# Fitting a nanobody to a helix and loop of a DUF6894 protein

How can one binder satisfy a greasy patch, the charged side chains beside it and an exposed stretch of backbone? That is the problem posed by this site on a DUF6894 domain-containing protein from Methylobacteriaceae. Nonpolar surface gains from being covered, while polar groups need new partners for the water they give up.

The target sequence: MTLPRYYFDIEDETVVPDTEGRVLPDRAAARIEALARGADFAADPEKLGGAGVVVVTVRDAPDRVVMRLRLVCQIEDLVD

The starting nanobody (VHH): DVQLVESGGGLVQPGGSLRLSCAASGFTSSIKVMGWFRQAPGKEREFIGAINLIFDLAYYAVSEKGRFTISRDNSKNTLYLQMNSLRPEDTAVYYCAARLGSSIDVELLLRSEYWGQGTLVTVSS

Backbone model:
């Protein structure tokens, strides 16, 4: 009895494919892992200074995307 | 250092309910994931469920079919496992684990840095 493996590709300016994956019981768990990956990315000051967008693409097979997390960091300069 | 202590195990009849507790102490502010495992005699340690403490989101092994619920108290230093509709097959030592990393990967949880000593649950008539 084996648990599913999900892959978490991370794209900011380039795509870093996930070749190892994570062992998770279902898509609800995969959502939590995607959130954790996004949060770790956002905590890195060098990443926040880049394009301001990161996408975590979740796959449950080589060609099957089941979920995407998109984080957007926008700084709006205001006068007053 | 982190220390985990499970409690609440005991003898319960089939169909009954039991609530396990895992009290964490020490450098608990660094804990990002906590989970529950069990080990029946002669079997490997089996994943039950876990919670990512950053998002307060729990997830479970599919085989439990909603019988088990993970929660925690307002202090966030105690993790609970509510077990309902217990069966003899649920007889095992139940373990709490904690990780400083944020991933909820089950294989990483199996290699967690911190484990309790376990609490025995026996489901028998």
């Amino acid at each position: 009895m084996t648990l599913p493996r999900y892959y978490f590709d991370i794209e900011d300016e380039t795509v870093v494919p996930d070749t190892e994956g994570r062992v998770l019981p279902d898509r609800a768990a995969a959502r939590i892992e995607a959130l954790a990956r996004g949060a770790d990315f956002a905590a890195d000051p060098e990443k926040l200074g880049g394009a301001g967008v990161v996408v975590v693409t979740v796959r449950d097979a080589p060609d099957r995307v089941v979920m995407r997390l998109r984080l957007v960091c926008q700084i709006e300069d205001l006068v007053d | 250092d982190v220390q985990l202590v499970e409690s609440g195990g005991g003898l319960v009849q089939p169909g009954g309910s039991l609530r396990l507790s895992c009290a964490a102490s020490g450098f608990t502010s660094s804990i990002k994931v906590m989970g529950w495992f069990r080990q029946a005699p002669g079997k490997e340690r089996e994943f039950i469920g876990a919670i990512n403490l950053i998002f307060d989101l729990a997830y479970y092994a599919v085989s439990e079919k909603g019988r088990f619920t993970i929660s925690r108290d307002n202090s966030k230093n105690t993790l609970y496992l509510q077990m309902n509709s217990l069966r003899p097959e649920d007889t095992a030592v139940y373990y709490c684990a904690a990780r400083l990393g944020s991933s909820i990967d089950v294989e990483l949880l199996l290699r967690s840095e911190y484990w309790g000593q376990g609490t025995l649950v026996t489901v028998s008539s």

Residues are numbered sequentially along each chain, not by an antibody convention. All structures and binding effects described here come from computation, and none has been measured.

A target helix supplies nonpolar A29, I32, L35, A36 and A39 alongside acidic E33 and D40, and a neighbouring target loop runs from G21 to D26. The nanobody's CDR2 covers the nonpolar face, while its CDR3 spans helix and loop. Each candidate makes replacements in the template, meaning the best nanobody so far, and is judged against it.

## Candidate 1

What does Y59L + I104Y do?

Computed binding goes down sharply. In the template, binder Y59 rests on target P25, A29 and I32, and binder I104 nestles among target L24, A29, I32 and E33. The candidate cannot be placed reliably. A tyrosine ring may be too large for the space at 104, though the pair does not isolate that effect.

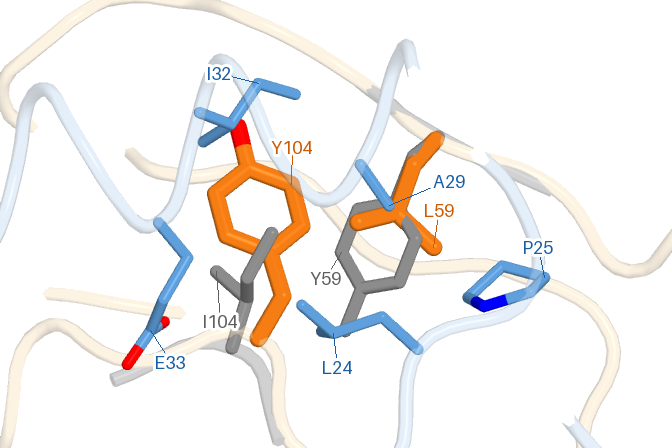
I104Y and Y59L are overlaid on the template's pose, with old side chains gray, new ones orange, and target L24, P25, A29, I32 and E33 blue. Only one of the repeated predictions is pictured each time, with dashes for its possible hydrogen bonds; the discussion ignores those that don't recur across predictions.

## Candidate 2

How does A58K + E107R fare?

The modelled interface deteriorates badly, leaving no dependable arrangement. Binder A58 originally just grazes target I32, while binder E107 lies against target V23. Both replacements add positive charge, which may be unwelcome at a site containing target R5 and R22.

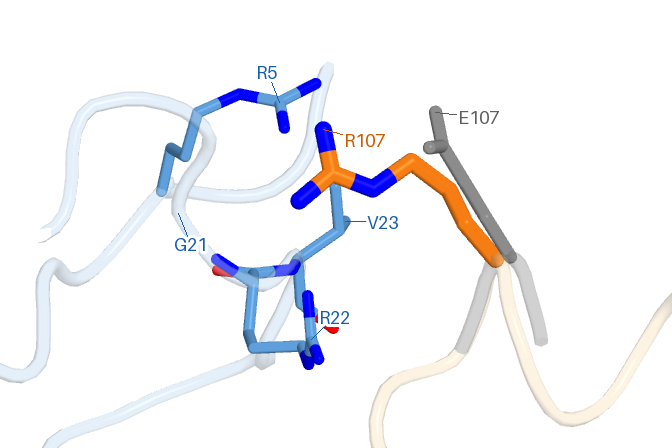
E107R is overlaid on the template's pose near target R5, R22 and V23.

## Candidate 3

What follows from M34Q + L110Q?

Predicted binding is greatly improved, and this candidate becomes the template. Binder positions 34 in CDR1 and 110 in CDR3 exchange nonpolar side chains for amides, yet neither touches the target consistently before or after. Elsewhere, binder S102 gains a hydrogen bond to target R37, and framework V62 of the binder leaves target P25. An indirect effect on loop shape is possible, but the contacts do not explain so large a gain.

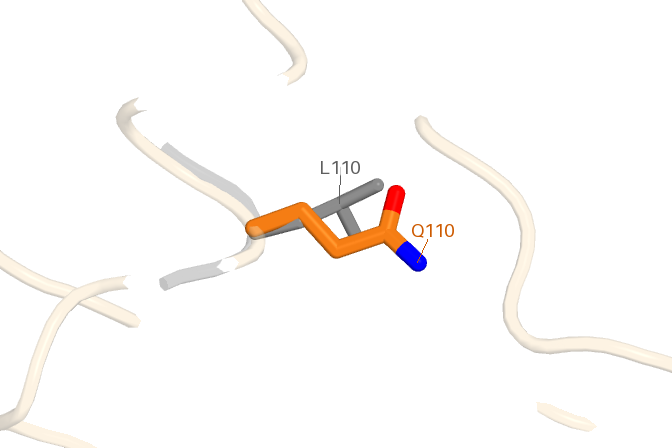
L110Q is shown with no target residue near enough to draw.

## Candidate 4

What happens with F55M + S103E?

The pair is predicted to be very harmful, and its position on the target is uncertain. The template's F55 covers target L35 and A36, and its S103 hydrogen-bonds to target R22 and E33. Glutamate could repel target E33, while flexible methionine may cover the helix less well than a ring.

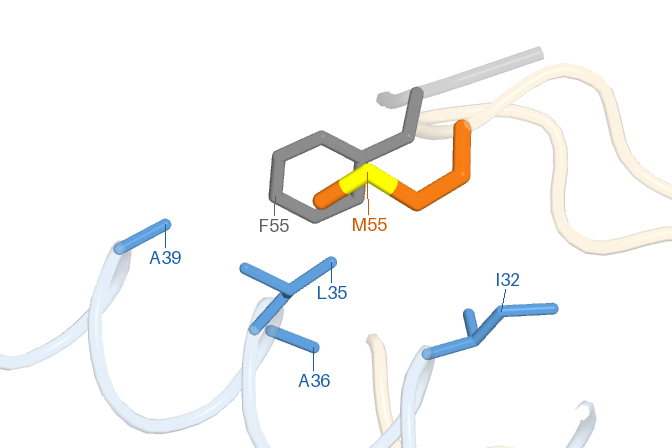
F55M appears beside target I32, L35, A36 and A39.

## Candidate 5

Where does N52L + D105V lead?

The modelled interaction gets much weaker, with no trustworthy geometry. In the template, binder N52 touches target I32. Binder D105 lies along target R22 and V23 and hydrogen-bonds to the latter's backbone. Valine's side chain cannot make that bond, a plausible source of the loss.

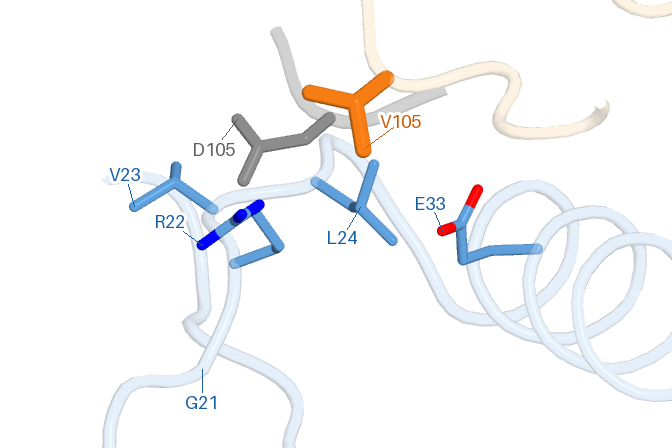
D105V is drawn with target G21 to L24 and E33.

## Candidate 6

And N52L + S103R?

Predicted binding is severely reduced. The binder's contacts from N52 to target I32, and from S103 to target R22 and E33, give way to an unresolved placement. Arginine could in principle pair with target E33, but it may be too long for serine's niche and could repel target R22.

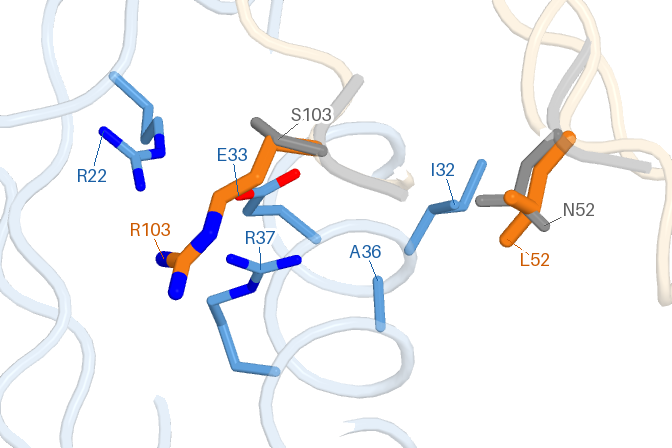
S103R and N52L are superimposed on the template's pose near target R22, I32 and E33.

## Candidate 7

What is the effect of N52V + D105M?

Computed binding goes down steeply, and the new contacts cannot be read reliably. Valine seems chemically compatible with target I32, the neighbour of binder N52. Methionine, however, is a poor substitute for the carboxylate that binder D105 offers the target's V23 backbone, making it the likelier cause.

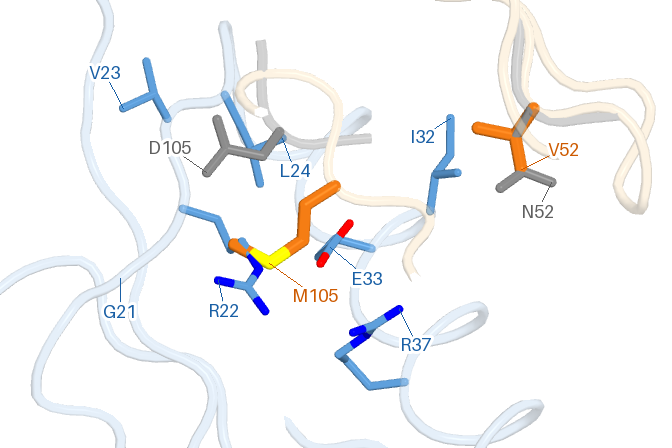
D105M and N52V are laid onto the template's pose beside target R22, V23 and I32.

## Candidate 8

How does N52L + I104V compare?

The modelled interface improves, and both replacements join the template. Binder L52 keeps the contact with target I32 and adds target A36, matching a nonpolar side chain to a nonpolar surface. The shorter binder V104 gives up target L24 and A29 but still touches I32 and E33, keeping its backbone hydrogen bond to E33.

Elsewhere, the binder's framework K65 gains a salt bridge with target D26, while binder F55 loses target A36, binder S102 loses target R37, and binder V106 stops packing against target V23. Neither replacement can be credited alone. Still, N52L is acceptable here, which points suspicion at its partners in candidates 5 and 6.

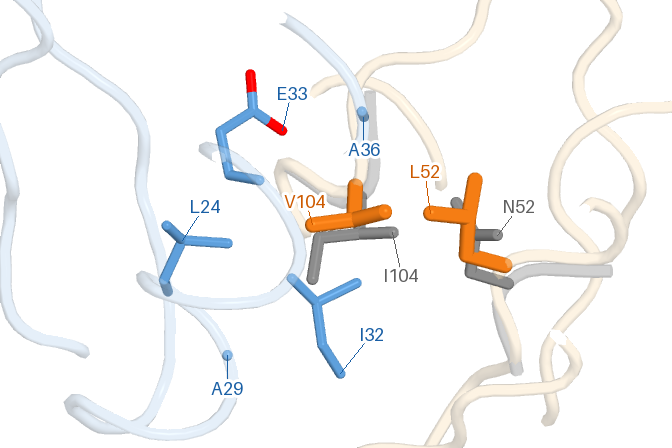
I104V and N52L appear among target L24, A29, I32, E33 and A36.

## Candidate 9

What comes of L52S + D56G?

Predicted binding is essentially unchanged, so the template stays. Binder S52 only brushes target I32 and no longer reaches A36, while binder F55 shifts from target A39 to A36. Binder position 56 has no lasting contact either way. Leucine's extra packing at 52 therefore appears dispensable.

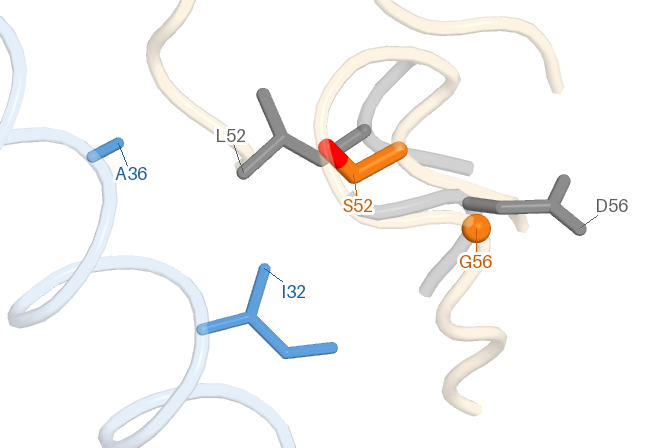
L52S and D56G are shown with target I32 and A36.

## Candidate 10

What does L57H + D105S bring?

The modelled interaction gets far weaker, and no clear binding mode emerges. Histidine puts a more polar group where binder L57 covers target I32. Serine can form hydrogen bonds, but it may lack the reach or charge that binder D105 uses at the target's V23 backbone.

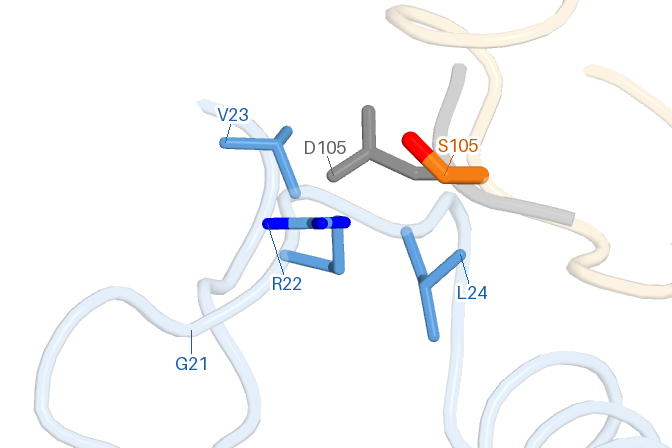
D105S sits beside target G21, R22, V23 and L24.

## Candidate 11

How does L52Y + D105W turn out?

This combination is predicted to be strongly harmful, with no credible placement. Large rings replace binder L52, against target I32 and A36, and binder D105, against target R22 and V23. Crowding at either spot could compound the loss of aspartate's hydrogen bond.

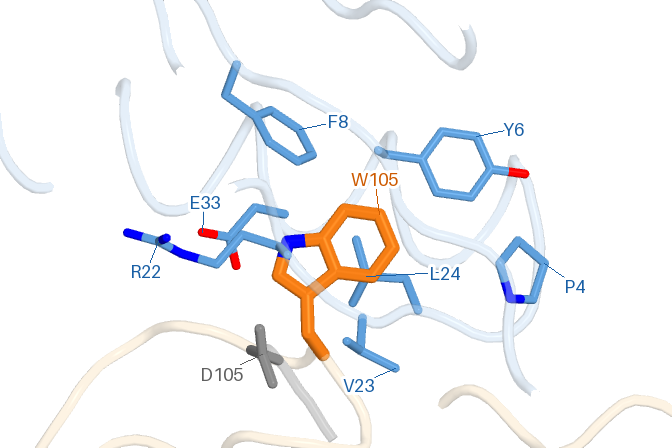
D105W is overlaid on the template's pose near target Y6, F8, R22 and V23.

## Candidate 12

What about S102R + V104F?

The modelled interface deteriorates severely and has no settled geometry. In the template, binder S102 hydrogen-bonds to target D40, and binder V104 fits against target I32 and E33. Arginine might suit an acidic partner, so suspicion falls more on phenylalanine, whose bulk recalls the tyrosine in candidate 1.

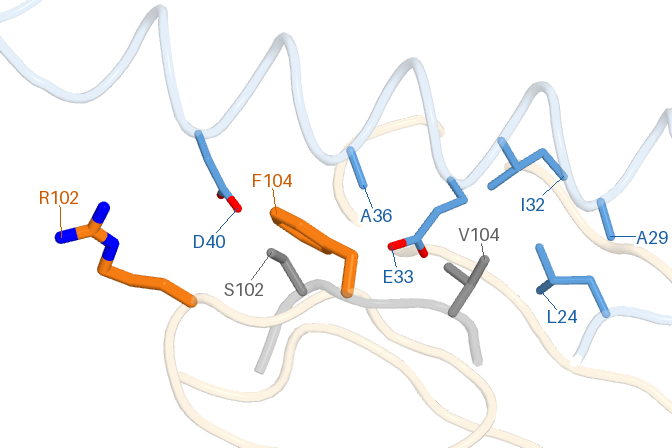
V104F and S102R are superimposed on the template's pose near target I32, E33 and D40.

## Candidate 13

What results from L52W + S102Y?

Computed binding goes down a long way, leaving the new contacts unknown. Binder L52, on target I32 and A36, and binder S102, bonded to target D40, both face the helix. Aromatic bulk at either position may hold the nanobody away from it.

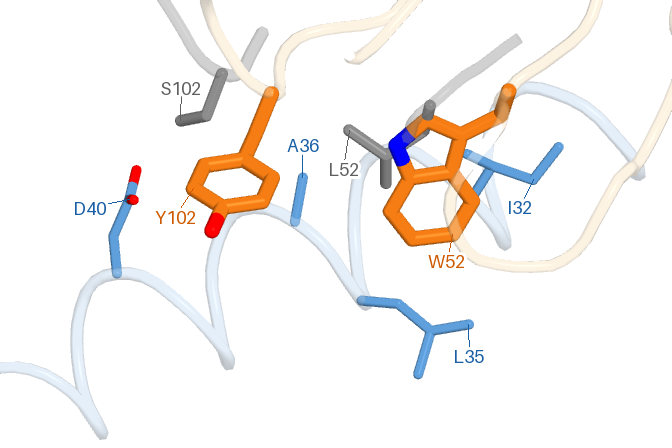
L52W and S102Y are drawn with target I32, L35, A36 and D40.

## Candidate 14

How does the design respond to L57F + Y59L?

The pair is predicted to be harmless but brings no clear gain, so it is not kept. Binder F57 retains target I32 and adds L35, and binder L59 covers target P25, A29 and I32 just as tyrosine does. Contacts also return between binder V62, S102 and V106 and target P25, R37 and V23, respectively.

This part of CDR2 seems to accept different nonpolar shapes, and additional contacts need not improve the prediction. The tolerance of Y59L also implicates I104Y in candidate 1.

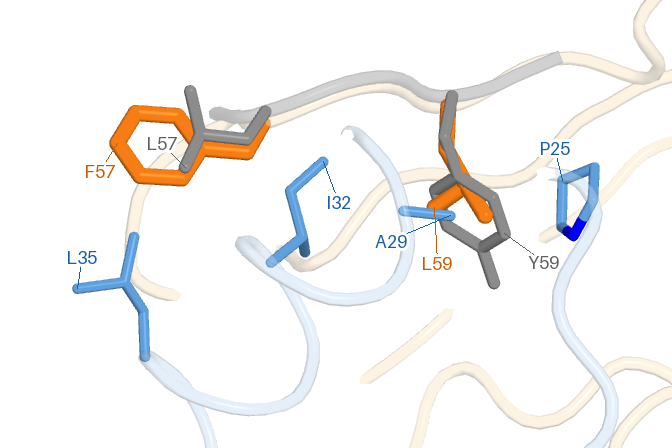
Y59L and L57F appear against target P25, A29, I32 and L35.

## Candidate 15

What does Y59H + D105Y yield?

Predicted binding is greatly reduced, and the nanobody has no well-defined seat. Histidine brings polarity to the patch of target P25, A29 and I32 beneath binder Y59. Tyrosine at binder 105 removes the carboxylate facing the target's V23 backbone. Either could be responsible.

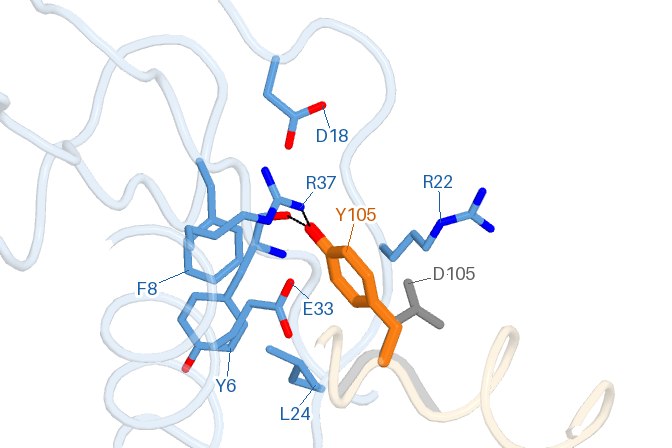
D105Y is shown near target Y6, F8, R22, L24 and E33.

## Candidate 16

How does D105Q + V106A perform?

The modelled interaction gets markedly weaker, without a reliable orientation. The template's V106 touches target L3 and shares a backbone-to-backbone hydrogen bond with target V23. Alanine could keep that bond but offers less nonpolar surface. Glutamine is longer than binder D105 and uncharged, so it may fit poorly along target R22 and V23.

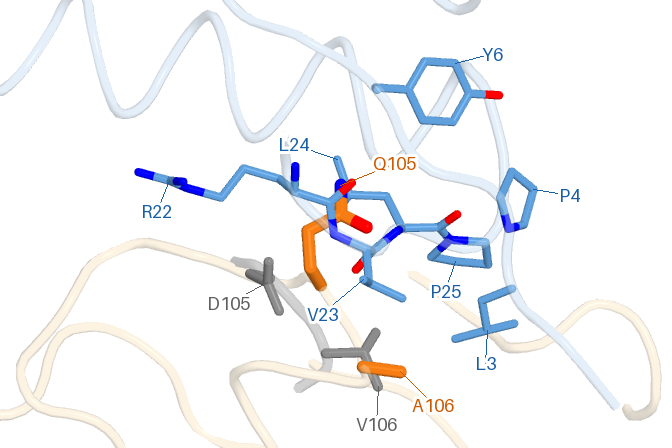
D105Q and V106A are laid onto the template's pose near target L3, R22 and V23.

## Candidate 17

What is the outcome of V104H + D105I?

Computed binding goes down heavily, and no convincing complex results. Histidine puts a polar ring where binder V104 meets target I32 and E33. Isoleucine cannot reproduce the side-chain hydrogen bond from binder D105 to target V23. The pair may thus disturb the hold on both helix and loop.

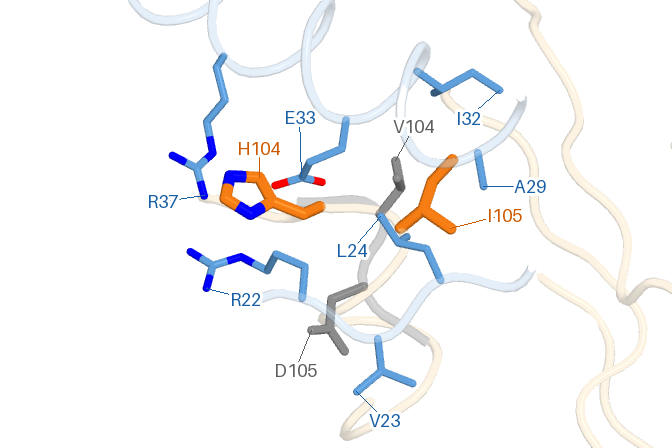
V104H and D105I are overlaid on the template's pose beside target R22, V23, I32 and E33.

## Candidate 18

Where does S103H + V106M leave the design?

The modelled interface deteriorates drastically, and its arrangement becomes uncertain. Histidine may not fit where binder S103 bridges target R22 and E33, consistent with the other larger residues tried there. Methionine also lengthens the binder side chain facing target L3, so the cause remains ambiguous.

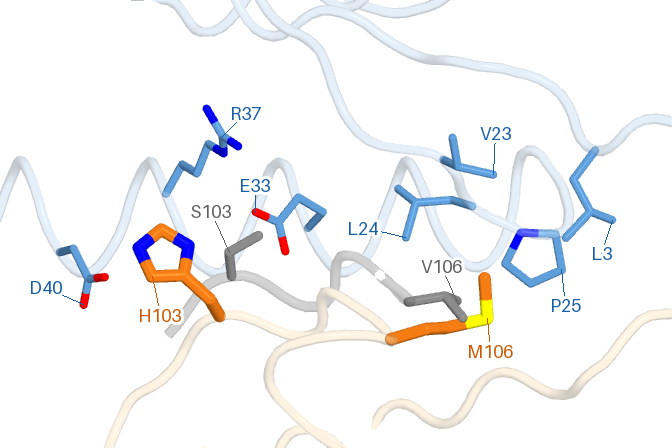
V106M and S103H appear with target L3, V23, E33 and R37.

## Candidate 19

What happens with S102N + R111K?

Predicted binding is about the same, and the template is retained. Binder N102 keeps serine's hydrogen bond to target D40 and adds another to target R37, while binder L52 loses touch with target A36. Binder position 111 makes no persistent contact as arginine or lysine. A modest polar side chain seems sufficient at 102.

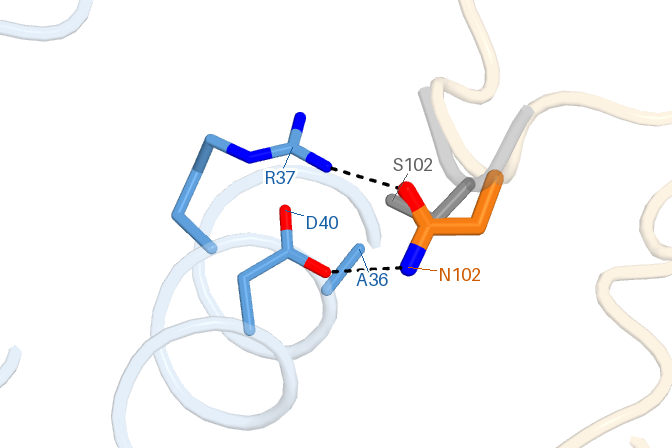
S102N is drawn beside target A36, R37 and D40.

## What this target wants from a binder

The best design is candidate 8, which carries M34Q + N52L + I104V + L110Q. Its predicted binding is greatly improved over the start, and its interface is modelled with confidence.

Its sequence: DVQLVESGGGLVQPGGSLRLSCAASGFTSSIKVQGWFRQAPGKEREFIGAILLIFDLAYYAVSEKGRFTISRDNSKNTLYLQMNSLRPEDTAVYYCAARLGSSVDVELLQRSEYWGQGTLVTVSS

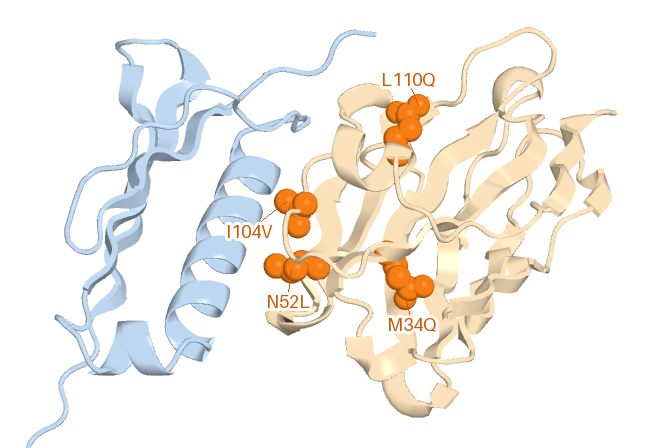
The final complex shows the target in pale blue and the binder in pale orange, with side chains that differ from the start as orange spheres.

The predictions favor a compact CDR3 that bridges helix and loop. Binder position 102 suits serine or asparagine facing target D40, and 103 suits serine between target R22 and E33. At 104, valine or isoleucine fits against target I32 and E33. Binder D105 and V106 secure the target's V23 backbone, and every candidate that replaces this aspartate has much weaker computed binding.

In CDR2, the predictions favor nonpolar cover for the helix: phenylalanine at 55, leucine or phenylalanine at 57, and tyrosine or leucine at 59. Binder position 52 accepts leucine or serine. They also favor keeping binder Q34 and Q110 together, although neither makes steady contact, and the best model pairs binder K65 with target D26.

The changes to avoid in the binder are rings at 52 or 102 through 104, larger residues at 103, loss of D105, histidine on the nonpolar patch, and added positive charge at 58 and 107. Because replacements come in pairs throughout, each single-position preference remains an inference.